How does a small protein hold on to the side of a helix, where greasy side chains sit among polar and charged ones? Covering hydrocarbon is useful, but any polar group stripped of its water needs a new partner. We face that problem with a chorismate mutase domain-containing protein from the Microgenomates group.

Here is the target: MSKVTNAIEKKRAEIDALNTQLVALIAKRIGVAKEIGELKKQEKIAVQDHEREHLVLTQARTDAALYNIDASYIEDVFRAIMKGARDVQK

And here is our starting design, a helical minibinder of 63 residues: SDEEDERRVRAKIAAIREEFRETGSLEKARKLAAFFARQLRTKSPRTRRLYERLLAELEEEMR

Here is the predicted structure of the unmutated complex.
Amino acid sequence: MSKVTNAIEKKRAEIDALNTQLVALIAKRIGVAKEIGELKKQEKIAVQDHEREHLVLTQARTDAALYNIDASYIEDVFRAIMKGARDVQK
Amino acid sequence: SDEEDERRVRAKIAAIREEFRETGSLEKARKLAAFFARQLRTKSPRTRRLYERLLAELEEEMR
Repeated sequence: MSKVTNAIEKKRAEIDALNTQLVALIAKRIGVAKEIGELKKQEKIAVQDHEREHLVLTQARTDAALYNIDASYIEDVFRAIMKGARDVQK
Repeated sequence: SDEEDERRVRAKIAAIREEFRETGSLEKARKLAAFFARQLRTKSPRTRRLYERLLAELEEEMR
């Protein structure tokens, strides 16, 4: 096995650990979204809040720029996360 | 670091300026500014004061 192949496998292990953390954070976020969903039902508030989602996406794009990450990639990720959060509130 | 926090604050101010430029809405710019202010509550007093100063300067520009 080449030194380059070993280096790639080590980097993939780092990615695997990061992916575990990402899923754990998304699960925690979903839990909070479920709690918010229950409060919205009590007040008959719509599940989707377009102004809130715009603010969240704007923050995500701003943070992506600081890390030199393509803002459209981060926006796509956050749209999927927010869709999942909305779906559990329905 | 202090340098990273300053860059984060300046990026937030630029985003608020852009929100106003794109929408023409002072209300939308103010909502974004309040949203960022809430997220900065856990930052050092130095970072929060920088944000408040730059936001005040930006708000004067938008009036």

Whatever we say about binding rests on computed structures and outcomes, with no experimental measurement behind it. A script chooses the substitutions, and each variant is compared with the parent sequence, the best design up to that point. Substitutions are always in the binder.

## Variant 1: Glu19→Ser

We begin in the binder's first helix with Glu19→Ser. The starting design has no reliable placement on the target, so Glu19 has no known partner. The substitution is computed to be unfavorable. The variant's placement is also uncertain, leaving no contacts to explain the result.

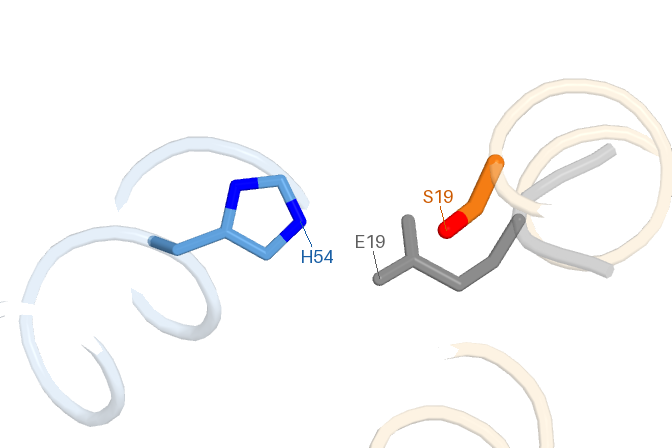
Glu19→Ser is shown near target His54, with the old side chain gray, the new one orange and target residues blue. Each close-up shows one of several predicted models, with close polar atoms joined by dashes; some don't hold up in repeat predictions, and the text doesn't count them.

## Variant 2: Lys12→Phe, Lys31→Tyr, Leu32→Trp

Now come three aromatics: Lys12→Phe in the first helix, and Lys31→Tyr and Leu32→Trp in the second. None of the old residues has dependable contacts. Together they are computed to be unfavorable. The binder still finds no convincing position, and we cannot single out a cause.

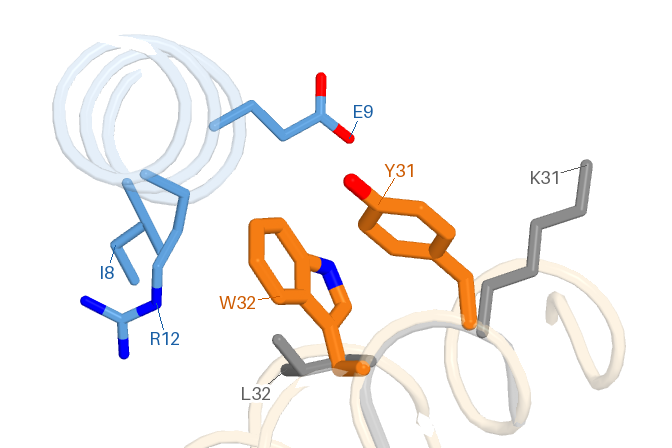
Leu32→Trp and Lys31→Tyr appear with target Ile8, Glu9 and Arg12, the old binder superimposed on the new pose.

## Variant 3: Phe35→Tyr

Phe35→Tyr adds a hydroxyl to a second-helix ring with no established partner. The computed effect is about neutral. The binding mode remains unresolved, and we keep phenylalanine.

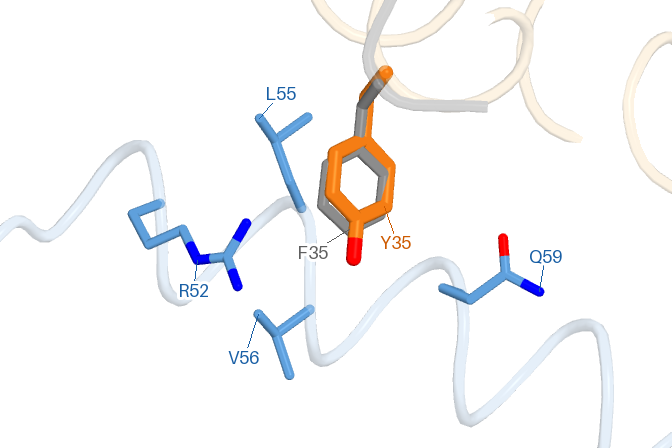
Phe35→Tyr is drawn with target Arg52, Leu55, Val56 and Gln59.

## Variant 4: Lys31→Asp

Lys31→Asp reverses a charge in the second helix, again with no trustworthy contacts to go on. This is computed to be unfavorable. Without a credible complex, the reason stays open.

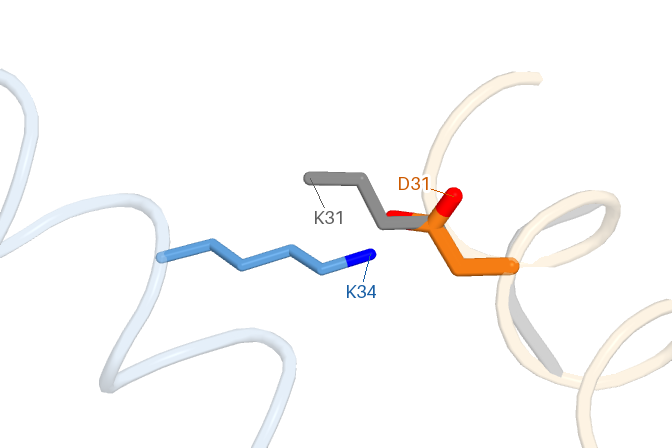
Lys31→Asp appears with target Lys34, the old binder superimposed on the new pose.

## Variant 5: Lys12→Tyr

Lys12→Tyr replaces a flexible cation in the first helix, as yet without an assigned partner. It is computed to be strongly favorable, and this becomes the parent sequence.

We now have a defined interface. Tyr12 hydrogen-bonds to target Gln59 and Asp63 and rests against Gln59 and Thr62. Tyrosine plausibly suits this polar patch because its rigid ring covers surface while its hydroxyl supplies a bonding partner. Phenylalanine in variant 2 lacks that hydroxyl, though its companion substitutions blur the comparison.

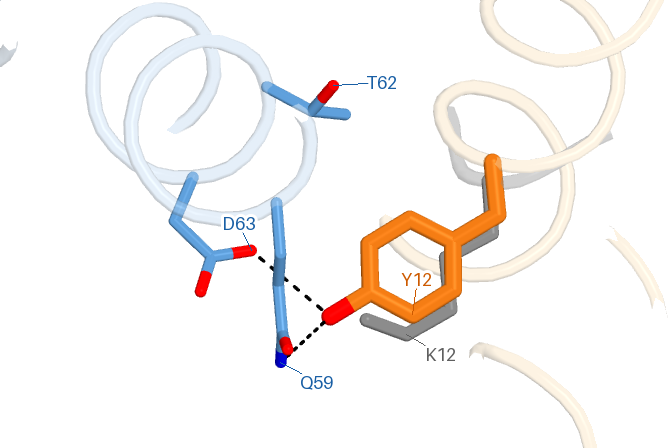
Lys12→Tyr is shown with target Gln59, Thr62 and Asp63.

## Variant 6: Arg7→Lys

Arg7→Lys alters a first-helix residue that only grazes target Leu66. The computed outcome is essentially unchanged. Lysine brushes the same leucine, suggesting that either cation serves at this edge. Arg7 stays.

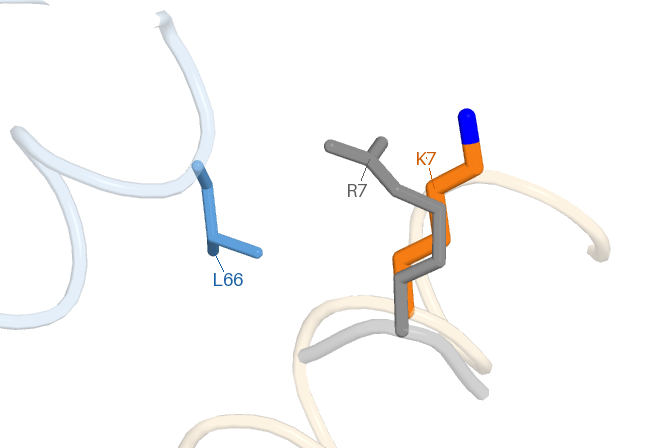
Arg7→Lys is shown beside target Leu66.

## Variant 7: Glu4→Pro, Glu19→Gly, Leu32→Ile

Next we combine Glu4→Pro, Glu19→Gly and Leu32→Ile. In the parent sequence, Glu4 hydrogen-bonds to target Tyr67, Glu19 bonds to and lies against His54, and Leu32 nestles against Leu55 and Thr58. The set is computed to be strongly unfavorable.

Pro4 and Gly19 make no lasting contact, and Ile32 keeps only Leu55. Proline and glycine can also weaken helices, so several losses probably add up.

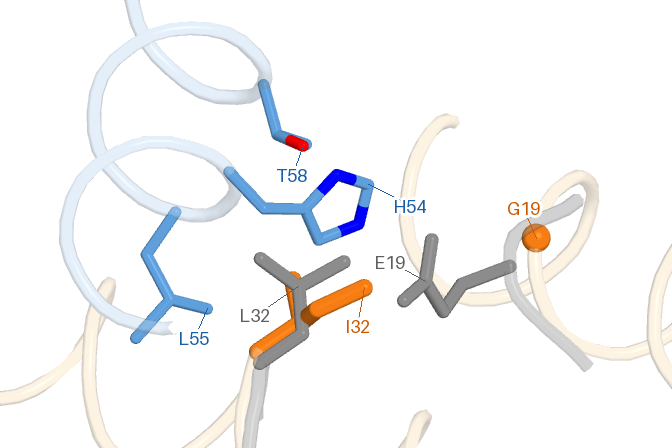
Leu32→Ile and Glu19→Gly are drawn with target His54, Leu55 and Thr58.

## Variant 8: Glu4→Leu, Tyr12→Leu, Phe35→Trp

Consider Glu4→Leu, Tyr12→Leu and Phe35→Trp. Glu4 bonds to target Tyr67, Tyr12 engages Gln59, Thr62 and Asp63, and Phe35 covers Leu55, Val56 and Gln59. The result is computed to be markedly unfavorable.

Leu4 meets Leu66, and Trp35 covers Leu55 and Val56 while bonding to Gln59, but Leu12 merely skims Thr62. Elsewhere, binder Arg8 loses its bond to Tyr67, Ala11 its packing on Leu66, and Glu19 its packing on His54. Given variant 5, removing tyrosine is the leading suspect, although it is not isolated here.

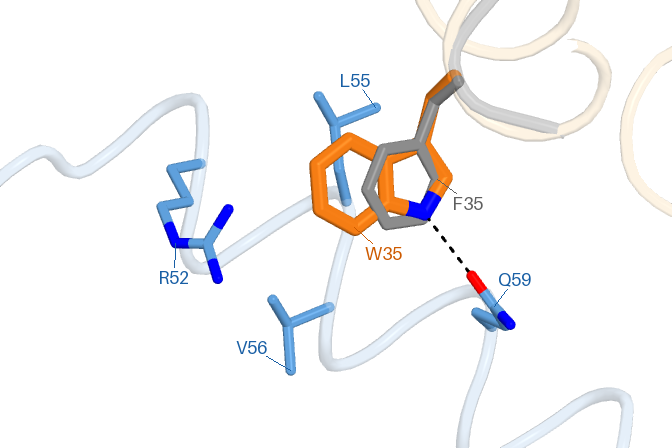
Phe35→Trp is drawn with target Arg52, Leu55, Val56 and Gln59.

## Variant 9: Glu19→Leu

Glu19→Leu puts hydrocarbon in place of the carboxylate that leans on target His54 and hydrogen-bonds to it. The swap is computed to be unfavorable. Leucine, like glycine before it, makes no persistent contact. The histidine seems to call for a polar partner with enough reach.

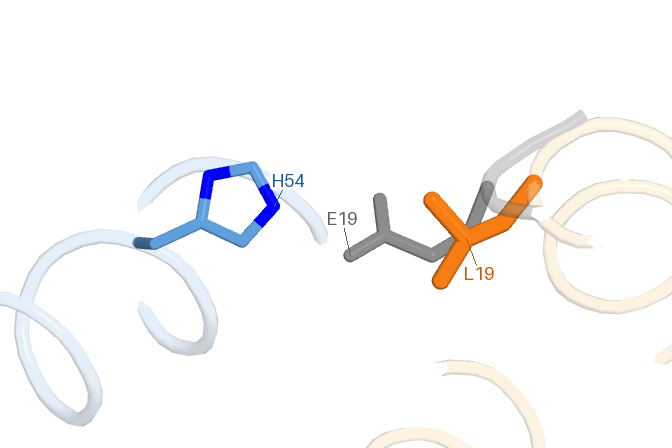
Glu19→Leu is shown near target His54.

## Variant 10: Arg8→Glu, Ala11→Ile, Phe35→Asp

Here we have Arg8→Glu, Ala11→Ile and Phe35→Asp. Arg8 forms a salt bridge with target Asp63, bonds to Tyr67 and lies along Leu66. Ala11 also touches Leu66, while Phe35 covers Leu55, Val56 and Gln59. The combination is computed to be heavily unfavorable.

The binder no longer docks convincingly. Glu8 might repel Asp63, Ile11 might crowd Leu66, and Asp35 would bring charge to a greasy patch. We cannot separate these possibilities.

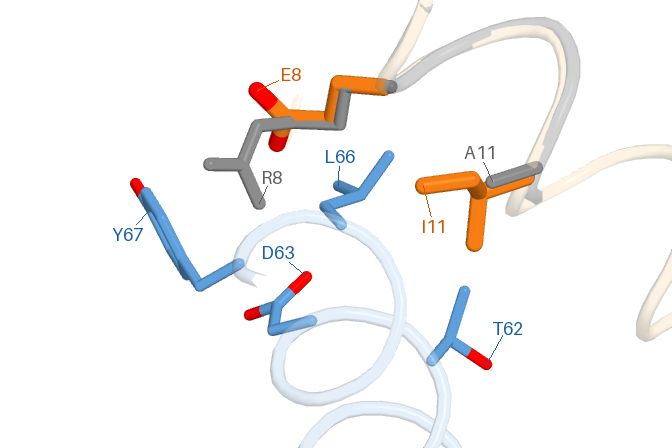
Arg8→Glu and Ala11→Ile appear with target Thr62, Asp63, Leu66 and Tyr67, the variant superimposed on the earlier design's pose.

## Variant 11: Arg8→Lys

Arg8→Lys keeps the positive charge at a position that contacts target Asp63, Leu66 and Tyr67. It is computed to make little difference. Lysine retains the Leu66 packing but loses both the salt bridge and the hydrogen bond. Perhaps those links are worth less than they look, and a long cationic side chain is enough. We keep Arg8.

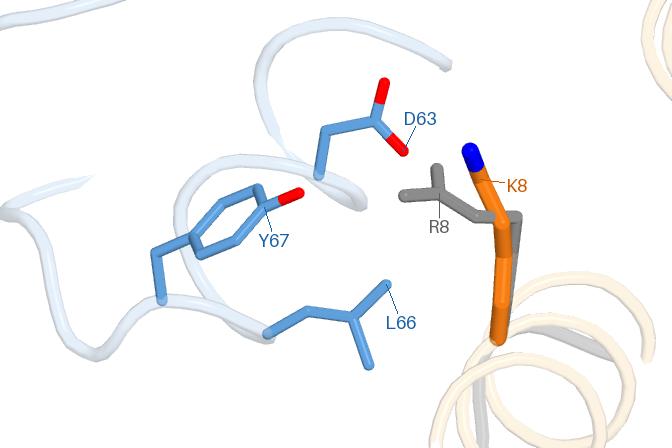
Arg8→Lys is shown with target Asp63, Leu66 and Tyr67.

## Variant 12: Phe36→His

In the second helix, Phe36→His changes a ring that sits against target Gln59. This one is computed to be unfavorable. Histidine still touches Gln59, but binder Tyr12 loses its hydrogen bond to that residue. The larger, nonpolar ring may help position the glutamine for the tyrosine.

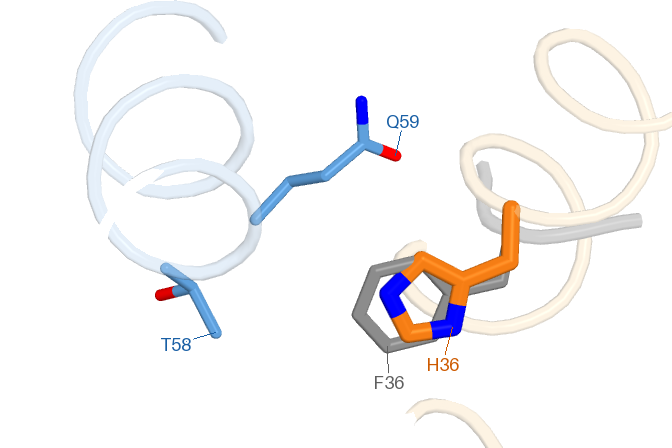
Phe36→His is drawn with target Thr58 and Gln59.

## Variant 13: Phe35→Leu

Next door, Phe35→Leu trims the side chain covering target Leu55, Val56 and Gln59. The smaller residue is computed to be unfavorable. It keeps Leu55 and Gln59 but misses Val56, and binder Tyr12 again loses its bond to Gln59. A broad, flat ring probably supports this arrangement better than branched hydrocarbon does.

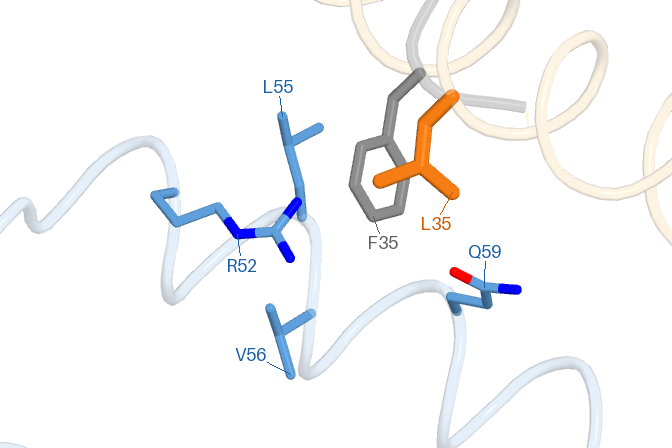
Phe35→Leu is drawn with target Arg52, Leu55, Val56 and Gln59.

## Variant 14: Glu4→Phe

Near the start of the first helix, Glu4→Phe replaces a hydrogen-bond partner of target Tyr67. The ring is computed to be favorable, giving us a new parent sequence.

Phe4 lies against both Leu66 and Tyr67. The glutamate's bond is gone, as is the one from binder Arg8 to Tyr67. Covering these hydrophobic side chains apparently outweighs polar links that must compete with water.

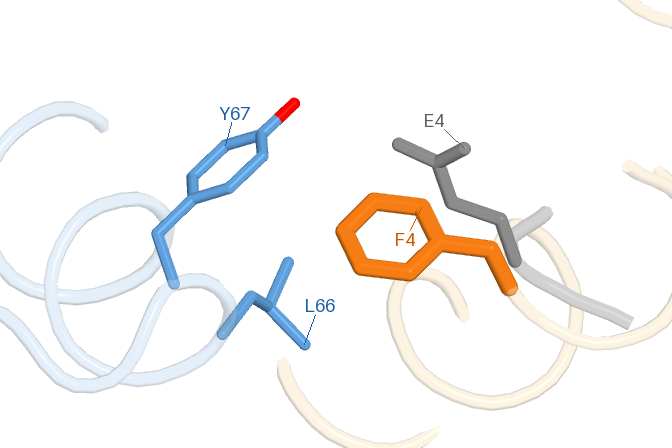
Glu4→Phe is shown with target Leu66 and Tyr67.

## Variant 15: Leu32→Asn

Leu32→Asn puts an amide where the second helix meets target Leu55 and Thr58. The polar replacement is computed to be unfavorable. Asn32 touches only Leu55, and although binder Tyr12 regains packing against Gln59, that does not compensate. Isoleucine also lost Thr58, so leucine's shape may matter along with its hydrophobicity.

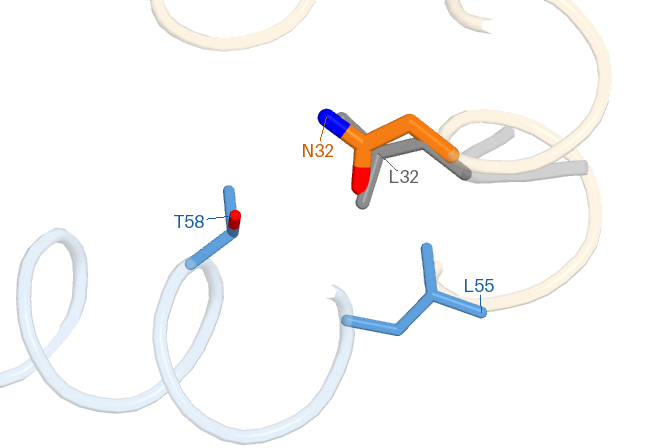
Leu32→Asn is shown with target Leu55 and Thr58.

## Variant 16: Ile16→Val, Ala33→Gly, Phe35→Tyr

Now take Ile16→Val, Ala33→Gly and Phe35→Tyr. Neither Ile16 nor Ala33 consistently touches the target, while Phe35 covers Leu55, Val56 and Gln59. The trio is computed to be favorable, and all three enter the parent sequence.

Val16 and Gly33 also lack steady target contacts. Tyr35 gives up Val56 but keeps Leu55 and Gln59, adding a hydrogen bond to the glutamine. That bond is an attractive explanation, though the other substitutions could act through the binder's own packing. Phe35→Tyr alone was neutral in variant 3, before there was a defined interface.

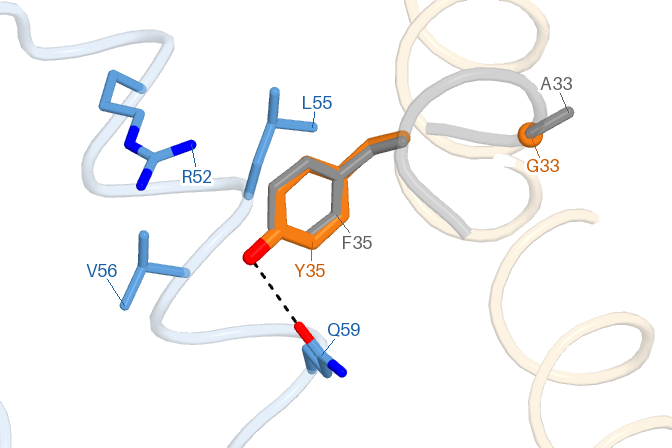
Phe35→Tyr and Ala33→Gly are drawn with target Arg52, Leu55, Val56 and Gln59.

## Variant 17: Arg8→Ser, Tyr35→Glu, Phe36→Ser

We turn to Arg8→Ser, Tyr35→Glu and Phe36→Ser. Arg8 pairs with target Asp63 and lies along Leu66, Tyr35 engages Leu55 and Gln59, and Phe36 touches Gln59. These substitutions are computed to be severely unfavorable.

No reliable docking remains. Losing two rings and a long cation probably strips too much surface from both helices, though we cannot apportion the effect.

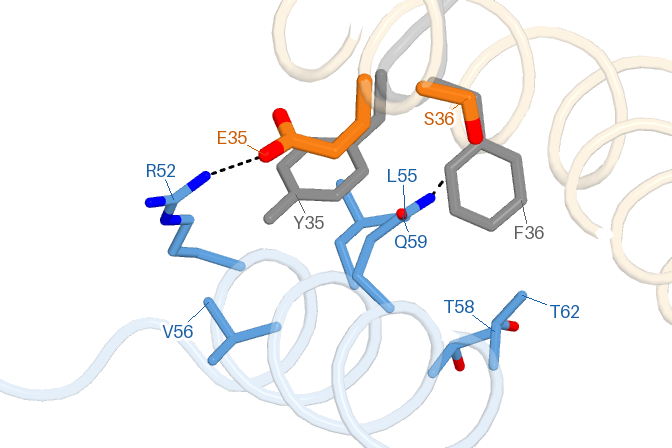
Tyr35→Glu and Phe36→Ser are drawn with target Arg52, Leu55, Val56, Thr58, Gln59 and Thr62.

## What the target asks for

The best design overall is variant 16, which carries Glu4→Phe, Lys12→Tyr, Ile16→Val, Ala33→Gly and Phe35→Tyr. It is computed to be far more favorable than the start, with a confidently predicted interface.

Its sequence is: SDEFDERRVRAYIAAVREEFRETGSLEKARKLGAYFARQLRTKSPRTRRLYERLLAELEEEMR

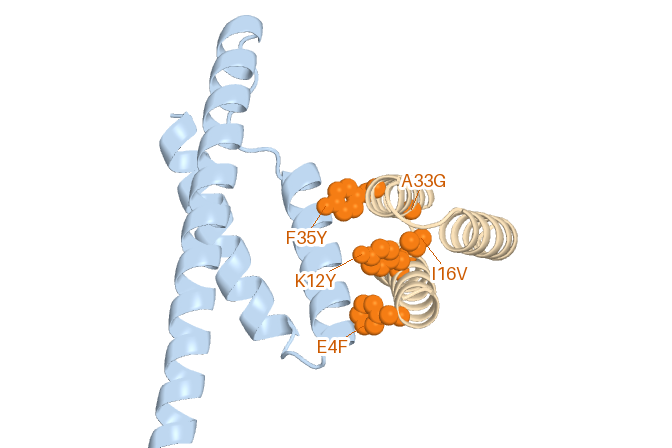
The whole final complex is shown with the target pale blue, the binder pale orange and the side chains that differ from the start as orange spheres.

The predictions favor two binder helices laid along the target's helical stretch from Glu51 to Tyr67. At the center, they favor tyrosine at binder position 12, bonding to target Gln59 and Asp63. Around Gln59 they favor rings, with phenylalanine at 36 and an aromatic at 35, probably best a tyrosine.

Toward one end, target Leu66 and Tyr67 suit phenylalanine at binder position 4, alongside arginine or lysine at 7 and 8. Toward the other, Leu55 and Thr58 suit leucine at 32, and His54 suits glutamate at 19. Binder Ala11, Lys31 and Gln39 complete the modelled interface, against target Leu66, Glu51 and Gln59 respectively, though their individual worth on this interface is untested.

The predictions discourage shrinking the rings around Gln59, making position 32 polar, or giving His54 only hydrocarbon. With less certainty, since these come only in combinations, they also argue against leucine at 12, acids at 8 or 35, and proline or glycine at contact positions.